Engineer: The target is a CRISPR-associated protein from Anaerobranca, possibly a single domain of it: MKGLVILSHKLTDEQVEELQIRFNVKEILYLPDELQRIWSNIDPLGELPIEKLQKILDWIEGEKGEEIVVIAQGDFGATCYIVDYCFKKGYKALYATSKRQVKEEIVNGEVITTRVFKHVNFRLYRSWEVKN

The starting nanobody, numbered sequentially along its chain, is: QVQLVESVGGLVQPGDSLRLSCAASGPSVSDYTLAWFRQVPGKEREFVSHINRSGRTYYADSVEGRFTISRDSAKRTVYLQMNTLAPEDTAAYYCAAFKLKYRSSGLINLEESWGQGTLVTVSS

Folding the sequences together gives this model.
């Protein structure tokens, strides 16, 4: 299985291990530099840039030769667009969850409080049927 | 090289509990993620559970809430407590150890060590 990674950063060792062990991912592919710039720089002005996002979808189609899973997080609108495409194609799509932790340290006699986010797991994006 | 030896499995009735253990030996066992997989003849080996180096646990949906993975660093042992067993849990259970290595071209190189497996049979 190929893991197609559409993120603003590279996966941590813990995240890669989880993808291999839980999801049988044998190969991780990141966006090429041109597409990474698109994903990392979604224009907040105007409409969602569908024409630019189509280049990312074309990349996904070009890399499928075996079973794929897509790991997608970033701009909310762009992410919804990618995930909707995955649903329509029958591709699995994942996101990472994290837990906030507070770390206190003493530096030069001052208490410094930092907030860190620690990976918890991957979850499948799902198309939910909401029933009343 | 990490070497893995599973305990003897067994034949049990539906609703029973069984605890599997796996003794790990070799250098740096504490650096490895430890896991349980299972295989039904004619099917692919499937993930059951794993416990990473920090003690965080993960479960397949089919076993979550019924199975518990744990590790004992002093005894270098990983356990699988299996509760509320059903006939569909019948399989060969394998202990595994994983240590991640990166490769420069995006290919993942995962060091894998596997036990020989132990049969668990839940009668129908």
């Amino acid at each position: 299985m190929k893991g197609l990674v559409i993120l603003s950063h590279k996966l941590t060792d813990e995240q890669v291990e989880e993808l291999q062990i839980r999801f049988n991912v044998k190969e991780i592919l990141y966006l090429p530099d041109e597409l990474q710039r698109i994903w990392s720089n979604i224009d907040p002005l105007g409409e969602l840039p569908i024409e630019k996002l189509q280049k990312i979808l074309d990349w996904i189609e070009g890399e499928k030769g075996e079973e794929i899973v897509v790991i997608a997080q970033g701009d909310f609108g762009a992410t919804c667009y990618i995930v909707d495409y995955c649903f329509k194609k029958g591709y699995k799509a994942l996101y990472a969850t994290s837990k906030r932790q507070v770390k206190e340290e003493i530096v030069n006699g001052e208490v410094i409080t930092t907030r860190v986010f620690k990976h918890v797991n991957f979850r499948l994006y799902r198309s939910w049927e909401v029933k009343n | 090289q990490v070497q893995l030896v599973e305990s003897v499995g067994g034949l049990v009735q539906p609703g029973d509990s069984l605890r599997l253990s796996c003794a790990a030996s070799g250098p740096s066992v504490s650096d490895y993620t430890l896991a349980w997989f299972r295989q039904v003849p004619g099917k692919e080996r499937e993930f059951v559970s794993h416990i990473n180096r920090s003690g965080r646990t993960y479960y397949a949906d089919s076993v979550e809430g019924r199975f518990t993975i744990s590790r004992d660093s002093a005894k270098r042992t990983v356990y699988l407590q299996m509760n509320t067993l059903a006939p569909e849990d019948t399989a060969a259970y394998y202990c595994a150890a994983f240590k991640l290595k990166y490769r420069s071209s995006g290919l993942i190189n995962l060091e894998e060590s596997w036990g020989q497996g132990t049969l668990v049979t839940v009668s129908s």

Analyst: Every structure and binding outcome here is computed, not measured.

Engineer: What does Tyr102→Trp + Glu112→Tyr do in the binder's CDR3?

Analyst: It is expected to hurt. Tyr102 hydrogen-bonds to target Asp13, and Glu112 forms a salt bridge with target Lys26. The mutant gives up that hydroxyl and that charge, but its pose is too uncertain to say what replaces them. The starting design remains the running best.

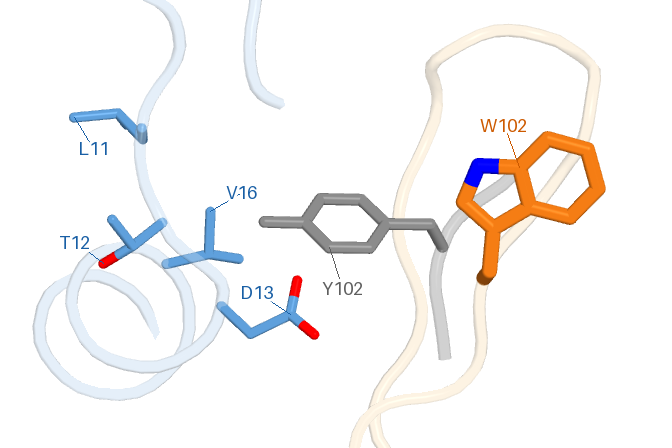
Tyr102→Trp near target Asp13 and Val16, with the old side chain gray, the new one orange and target residues blue. Throughout, dashed lines are the polar contacts of just the one model drawn; a bond that most other predictions lack is treated as absent in the text.

Engineer: And Gly106→Arg + Leu110→Phe, also in CDR3?

Analyst: This mutant scores far above the start and becomes the running best. The pose shifts. Where Gly106 makes a backbone hydrogen bond with target Ile28, Arg106 bonds to the backbone of target Tyr30 and lies against Leu31 and Pro32. Leu110 rests only on target Gln20, whereas Phe110 also reaches Val16, Val25, Lys26 and Ile28. The ring seems to fill a largely nonpolar patch between helix and strand, though either mutation could drive the gain.

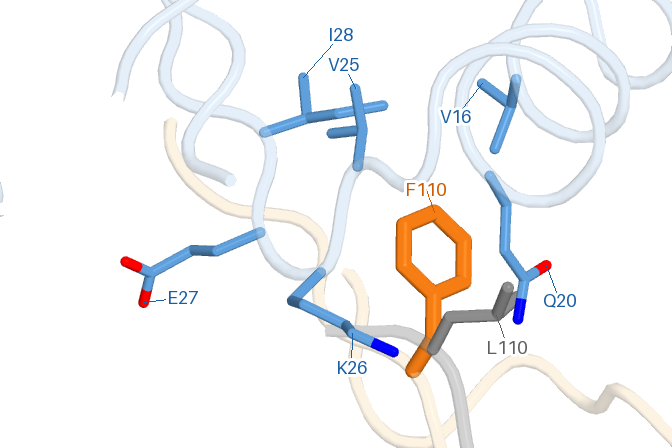
Leu110→Phe among target Val16, Gln20, Val25, Lys26 and Ile28, with the old binder overlaid on the new pose.

Engineer: How does Phe98→Leu + Arg106→Ile fare in the same loop?

Analyst: It is predicted to be strongly deleterious. Leu98 still touches target Gln20 and Ile21. Ile106 keeps the backbone pairing with target Tyr30 but loses the additional hydrogen bond and the contacts with Leu31 and Pro32. Arginine's reach may matter, although the smaller side chain at 98 could also contribute.

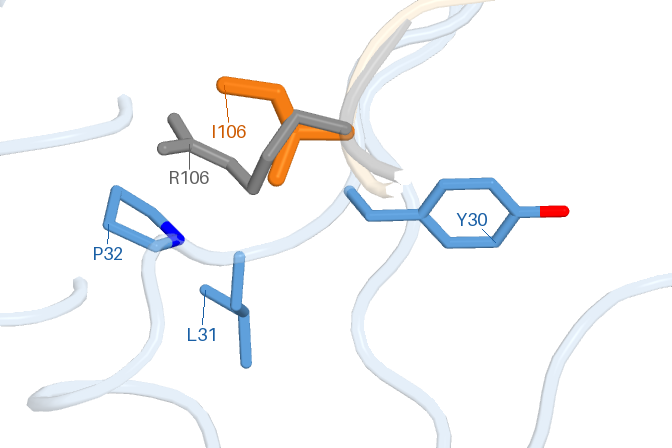
Arg106→Ile beside target Tyr30, Leu31 and Pro32.

Engineer: What about His50→Ile + Tyr58→Arg in CDR2?

Analyst: That scores below the running best. Arg58 forms a salt bridge with target Glu17, which Tyr58 only grazes, and position 50 trades target Ile21 for Glu17. Binder Thr33 loses its hold on both, and binder Phe47 leaves target Arg22. The new charge pair apparently cannot offset the disturbed helix contacts.

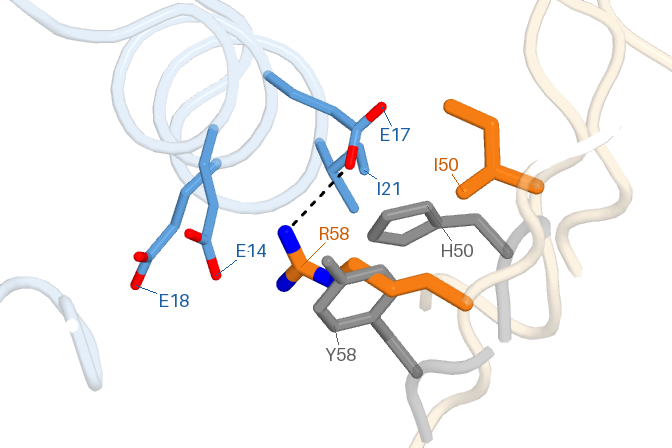
His50→Ile + Tyr58→Arg near target Glu14, Glu17, Glu18 and Ile21.

Engineer: Suppose we take Tyr58→Ile + Ser105→Met, in CDR2 and CDR3.

Analyst: The pair is expected to hurt badly. Ile58 gains packing on target Glu18 and Arg22, but at 105 a backbone hydrogen bond to target Lys10 gives way to simple packing. Binder Arg106 and Leu107 also lose contacts along the target's Leu29 to Pro32 stretch, suggesting that CDR3 sits less snugly.

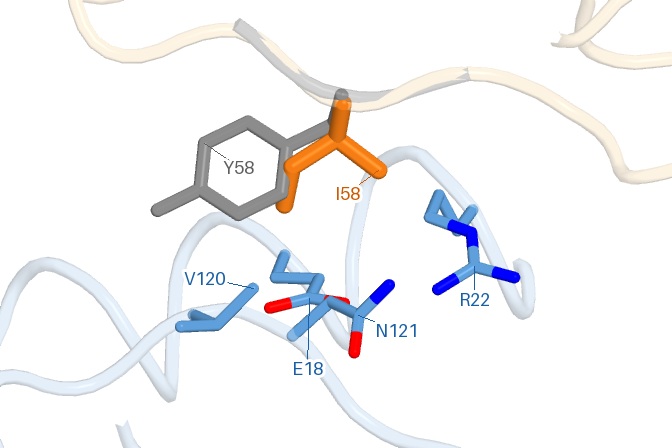
Tyr58→Ile near target Glu18 and Arg22, with the old binder overlaid on the new pose.

Engineer: What happens in CDR3 with Phe98→Ala + Ile108→Val?

Analyst: It scores far below the running best. Ala98 hardly reaches target Gln20 and Ile21, which the ring covers. Val108 keeps its backbone bond with target Ile28 but drops Val16. Binder Arg53 gains a salt bridge to target Glu17, yet the lost nonpolar bulk probably counts for more.

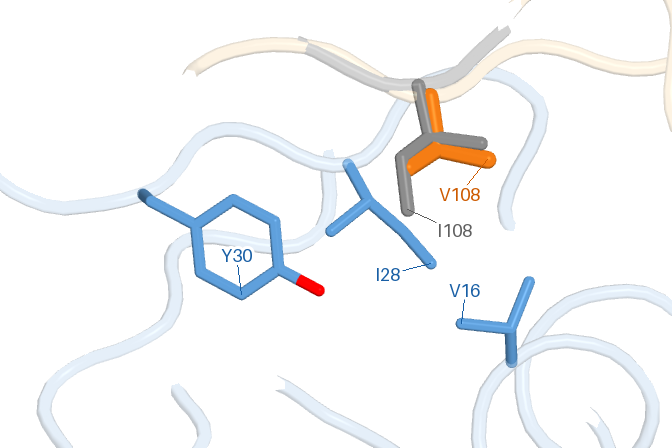
Ile108→Val beside target Val16, Ile28 and Tyr30.

Engineer: And Ile108→Phe + Glu112→Ile in that loop?

Analyst: The prediction is deleterious. The pose shifts, and Phe108 moves onto much of the patch that binder Phe110 covers in the running best. The backbone bonds from 108 to target Ile28 and from 106 to target Tyr30 disappear, as does the salt bridge from 112 to target Lys26. The ring may pull the loop out of register with the strand.

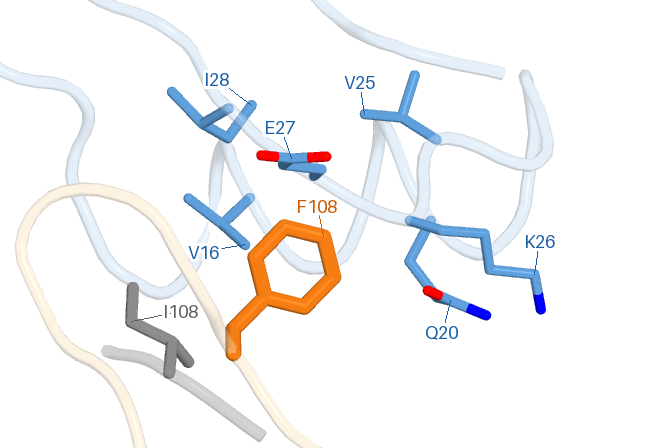
Ile108→Phe among target Val16, Gln20, Val25, Lys26 and Glu27, with the old binder overlaid on the new pose.

Engineer: How about Asn52→Lys in CDR2 + Phe110→Gln in CDR3?

Analyst: This is expected to hurt severely. Asn52 makes little contact, while Lys52 forms salt bridges with target Glu14 and Glu18. Gln110 hydrogen-bonds to target Gln20 but abandons Val16, Val25, Lys26 and Ile28. Polar gains seem a poor exchange for covering that patch.

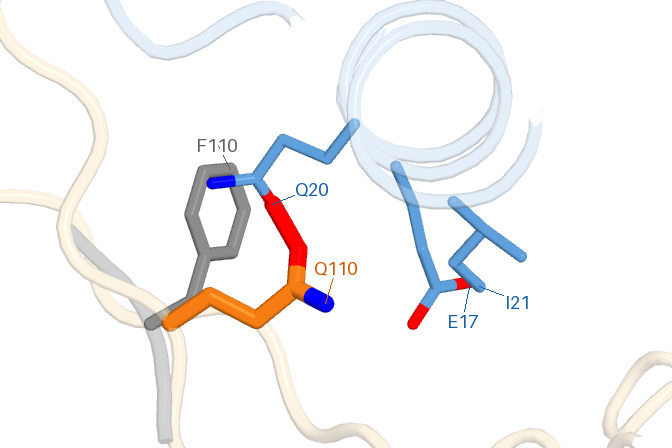
Phe110→Gln near target Glu17, Gln20 and Ile21, with the old binder overlaid on the new pose.

Engineer: Where does Tyr59→Leu + Leu107→Trp land?

Analyst: It scores well below the running best, a large drop. In CDR2, position 59 loses only a faint contact with target Arg22. In CDR3, Trp107 keeps target Glu27 but loses Leu29, while binder Arg106 sheds a hydrogen bond and Phe110 leaves target Val25. Tryptophan may be too bulky for the loop to settle.

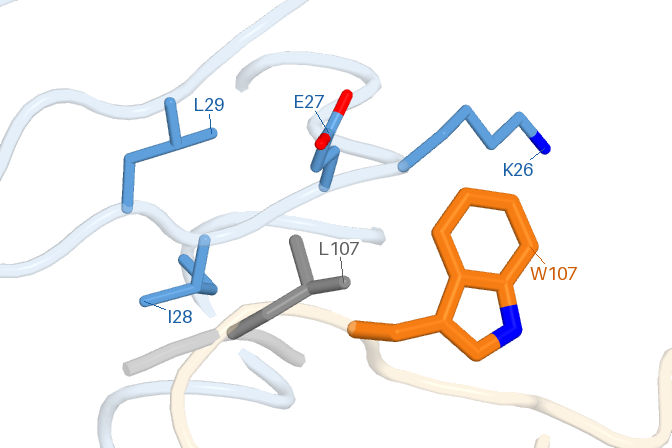
Leu107→Trp alongside target Lys26, Glu27, Ile28 and Leu29.

Engineer: What of Arg103→Ser + Asn109→Tyr, both in CDR3?

Analyst: It is predicted to be deleterious. Ser103 cannot replace the arginine's salt bridge with target Asp13, and Tyr109 merely rests on target Glu27, as the asparagine does. The missing charge pair is the likelier cause.

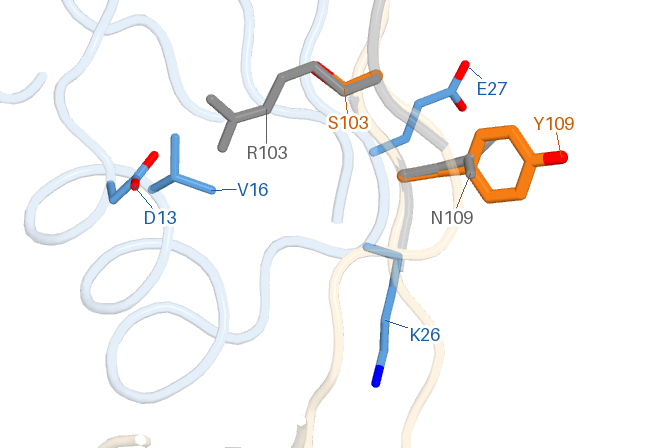
Arg103→Ser + Asn109→Tyr near target Asp13, Val16, Lys26 and Glu27.

Engineer: And the nearby Leu107→Thr + Asn109→Lys?

Analyst: This one is expected to help, and it becomes the running best. Thr107 only skims the target strand, where leucine packs on Glu27 and Leu29. Lys109 stays against target Glu27, which binder Phe110 now touches too. A positive charge may suit that acidic neighbour, but no salt bridge appears, and the contacts do not fully explain the gain.

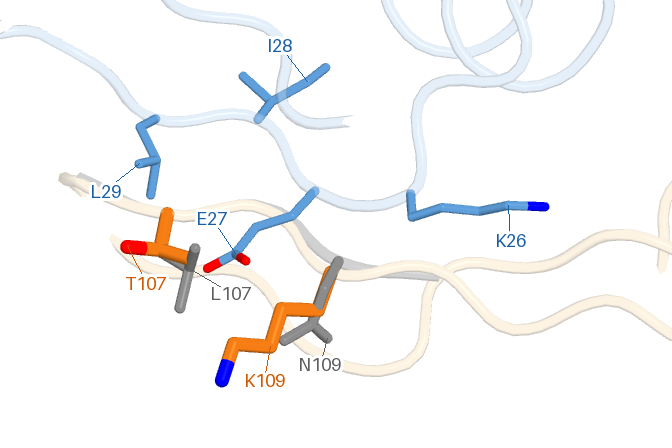
Leu107→Thr + Asn109→Lys along target Lys26, Glu27, Ile28 and Leu29.

Engineer: What does Tyr58→Phe + Thr107→Ile do?

Analyst: It is predicted to be neutral, so the running best stands. Phe58 brushes target Glu14 and Glu17 just as tyrosine does. Ile107 restores packing on target Glu27 and Leu29, with no evident net benefit.

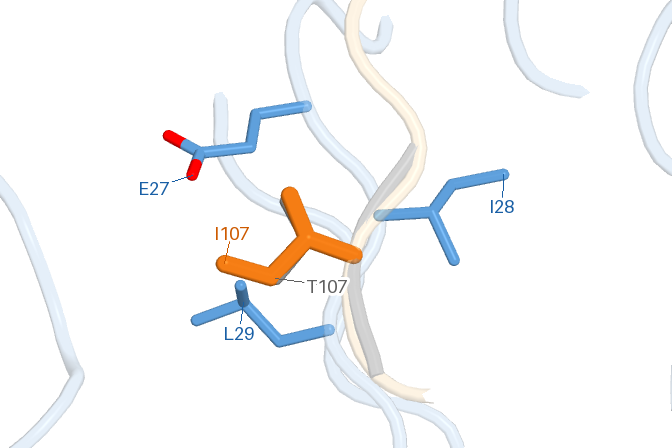
Thr107→Ile beside target Glu27, Ile28 and Leu29.

Engineer: And Asn52→Thr + Thr107→Asn?

Analyst: That mutant scores far below the running best. Position 52 stays marginal near target Glu17, while Asn107 adds a hydrogen bond to target Glu27 and packs on Leu29. However, binder His50 loses its hydrogen bond to target Glu17, and Phe110 its backbone bond with target Lys26. These indirect losses may explain the drop.

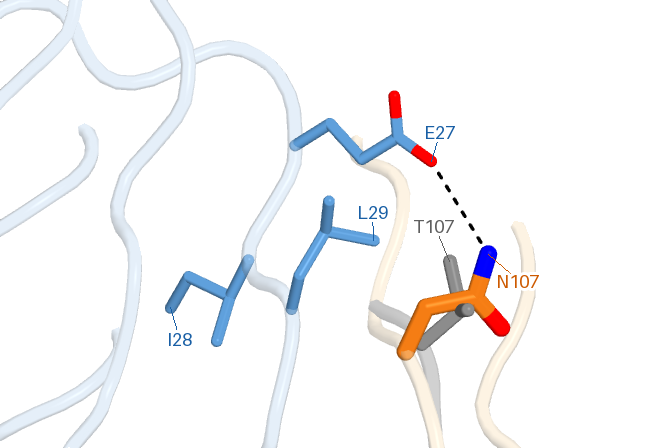
Thr107→Asn beside target Glu27, Ile28 and Leu29.

Engineer: What about Lys99→Gly + Leu100→Ile, early in CDR3?

Analyst: The pair is predicted to be beneficial and is carried forward as the running best. Lys99 scarcely meets target Gln20, whereas Gly99 hydrogen-bonds to it through the backbone. Position 100 loses a faint contact with target Val16. Glycine's flexibility may let the backbone approach the helix, though its effect is not isolated.

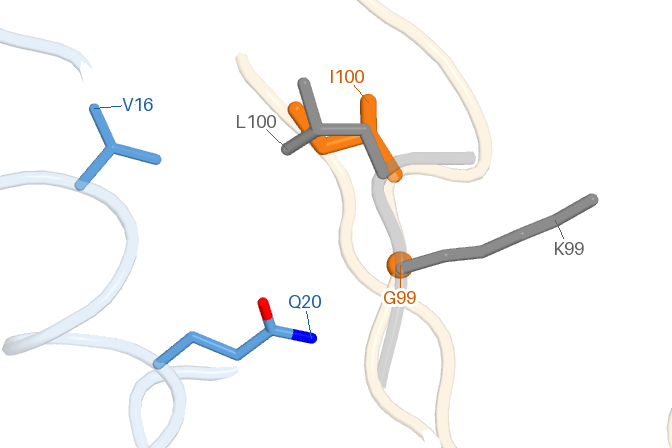
Lys99→Gly + Leu100→Ile near target Val16 and Gln20.

Engineer: How does Arg103→Asp + Phe110→Leu compare?

Analyst: It is expected to hurt. Asp103 loses the salt bridge to target Asp13, whose charge it now shares. Leu110 retains most of the ring's contacts but misses target Val16. Binder Thr33 and Phe37 also lose target Ile21, so the cost may spread along the helix.

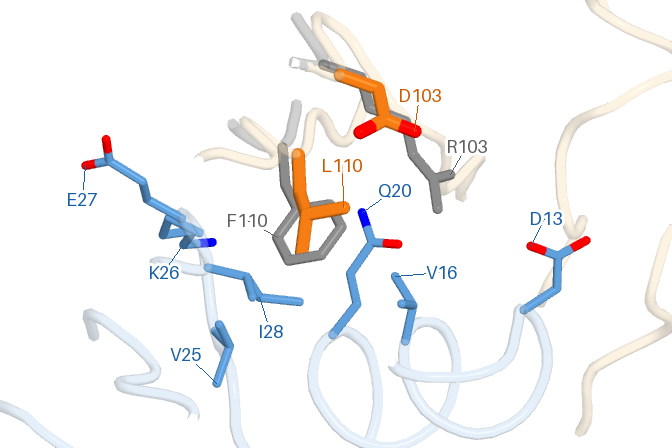
Arg103→Asp + Phe110→Leu near target Asp13, Val16, Gln20, Val25 and Ile28.

Engineer: And Phe98→Tyr + Thr107→Val?

Analyst: It scores below the running best. Tyr98 keeps the packing on target Gln20 and Ile21. Thr107 by now hydrogen-bonds to the backbone of target Ile28, and valine, lacking the hydroxyl, packs on Glu27 and Leu29 instead. Since isoleucine at 107 appears in a neutral mutant, the added hydroxyl at 98 may be at least as responsible.

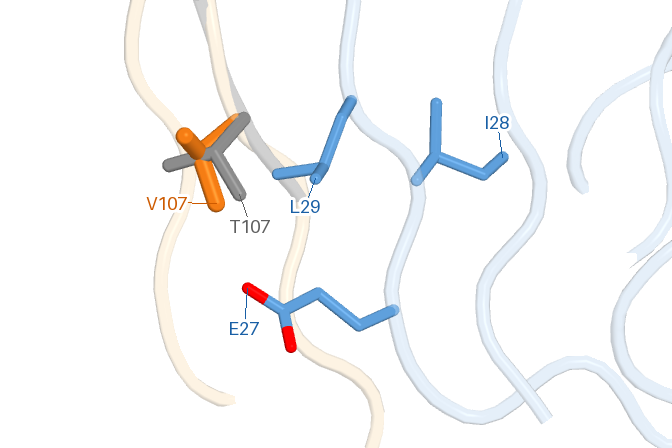
Thr107→Val beside target Glu27, Ile28 and Leu29.

Engineer: What does Phe98→Glu + Phe110→His give?

Analyst: It is predicted to be highly deleterious. Both new side chains hydrogen-bond to target Gln20, but Glu98 loses Ile21, and His110 loses Val16, Val25 and Ile28. Binder Gly99 also gives up its bond to Gln20. Again, polar groups appear unable to stand in for nonpolar rings.

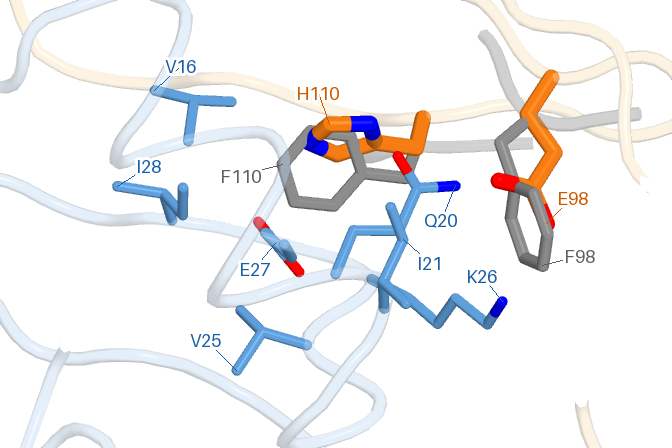
Phe98→Glu + Phe110→His among target Val16, Gln20, Ile21, Val25 and Ile28.

Engineer: Which design comes out best overall?

Analyst: The one carrying Lys99→Gly + Leu100→Ile + Gly106→Arg + Leu107→Thr + Asn109→Lys + Leu110→Phe. It scores far above the start, with a confidently predicted interface: QVQLVESVGGLVQPGDSLRLSCAASGPSVSDYTLAWFRQVPGKEREFVSHINRSGRTYYADSVEGRFTISRDSAKRTVYLQMNTLAPEDTAAYYCAAFGIKYRSSRTIKFEESWGQGTLVTVSS

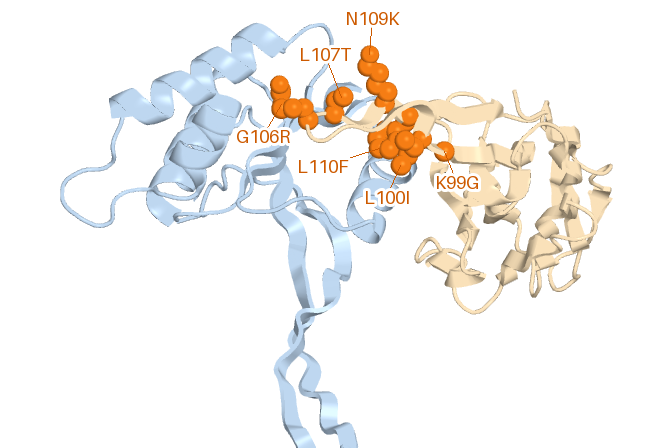
The whole final complex, with the target pale blue, the binder pale orange and side chains that differ from the start as orange spheres.

Engineer: So what does this target want from a binder?

Analyst: The predictions favor nonpolar cover over its helix and the adjoining strand, although paired mutations make individual credit uncertain. Binder Phe98, with framework Phe37 and Phe47, covers target Ile21. Phe110 spans target Val16, Gln20, Val25 and Ile28, with the branched Ile108 beside it.

They also favor a CDR3 backbone that pairs with the target, joining binder 106, 108 and 110 to target Tyr30, Ile28 and Lys26. The best design has a long arginine at 106, a compact threonine at 107, lysine at 109 and glycine at 99, whose backbone reaches target Gln20.

Around that core, binder Thr33 and His50 hydrogen-bond to target Glu17, while binder Arg56, Arg103 and Glu112 complement target Glu14, Asp13 and Lys26. The predictions argue against smaller or more polar residues at 98 and 110, aromatic rings at 107 or 108, removing the charges at 103 or 112, and new salt bridges that come at the expense of the core packing.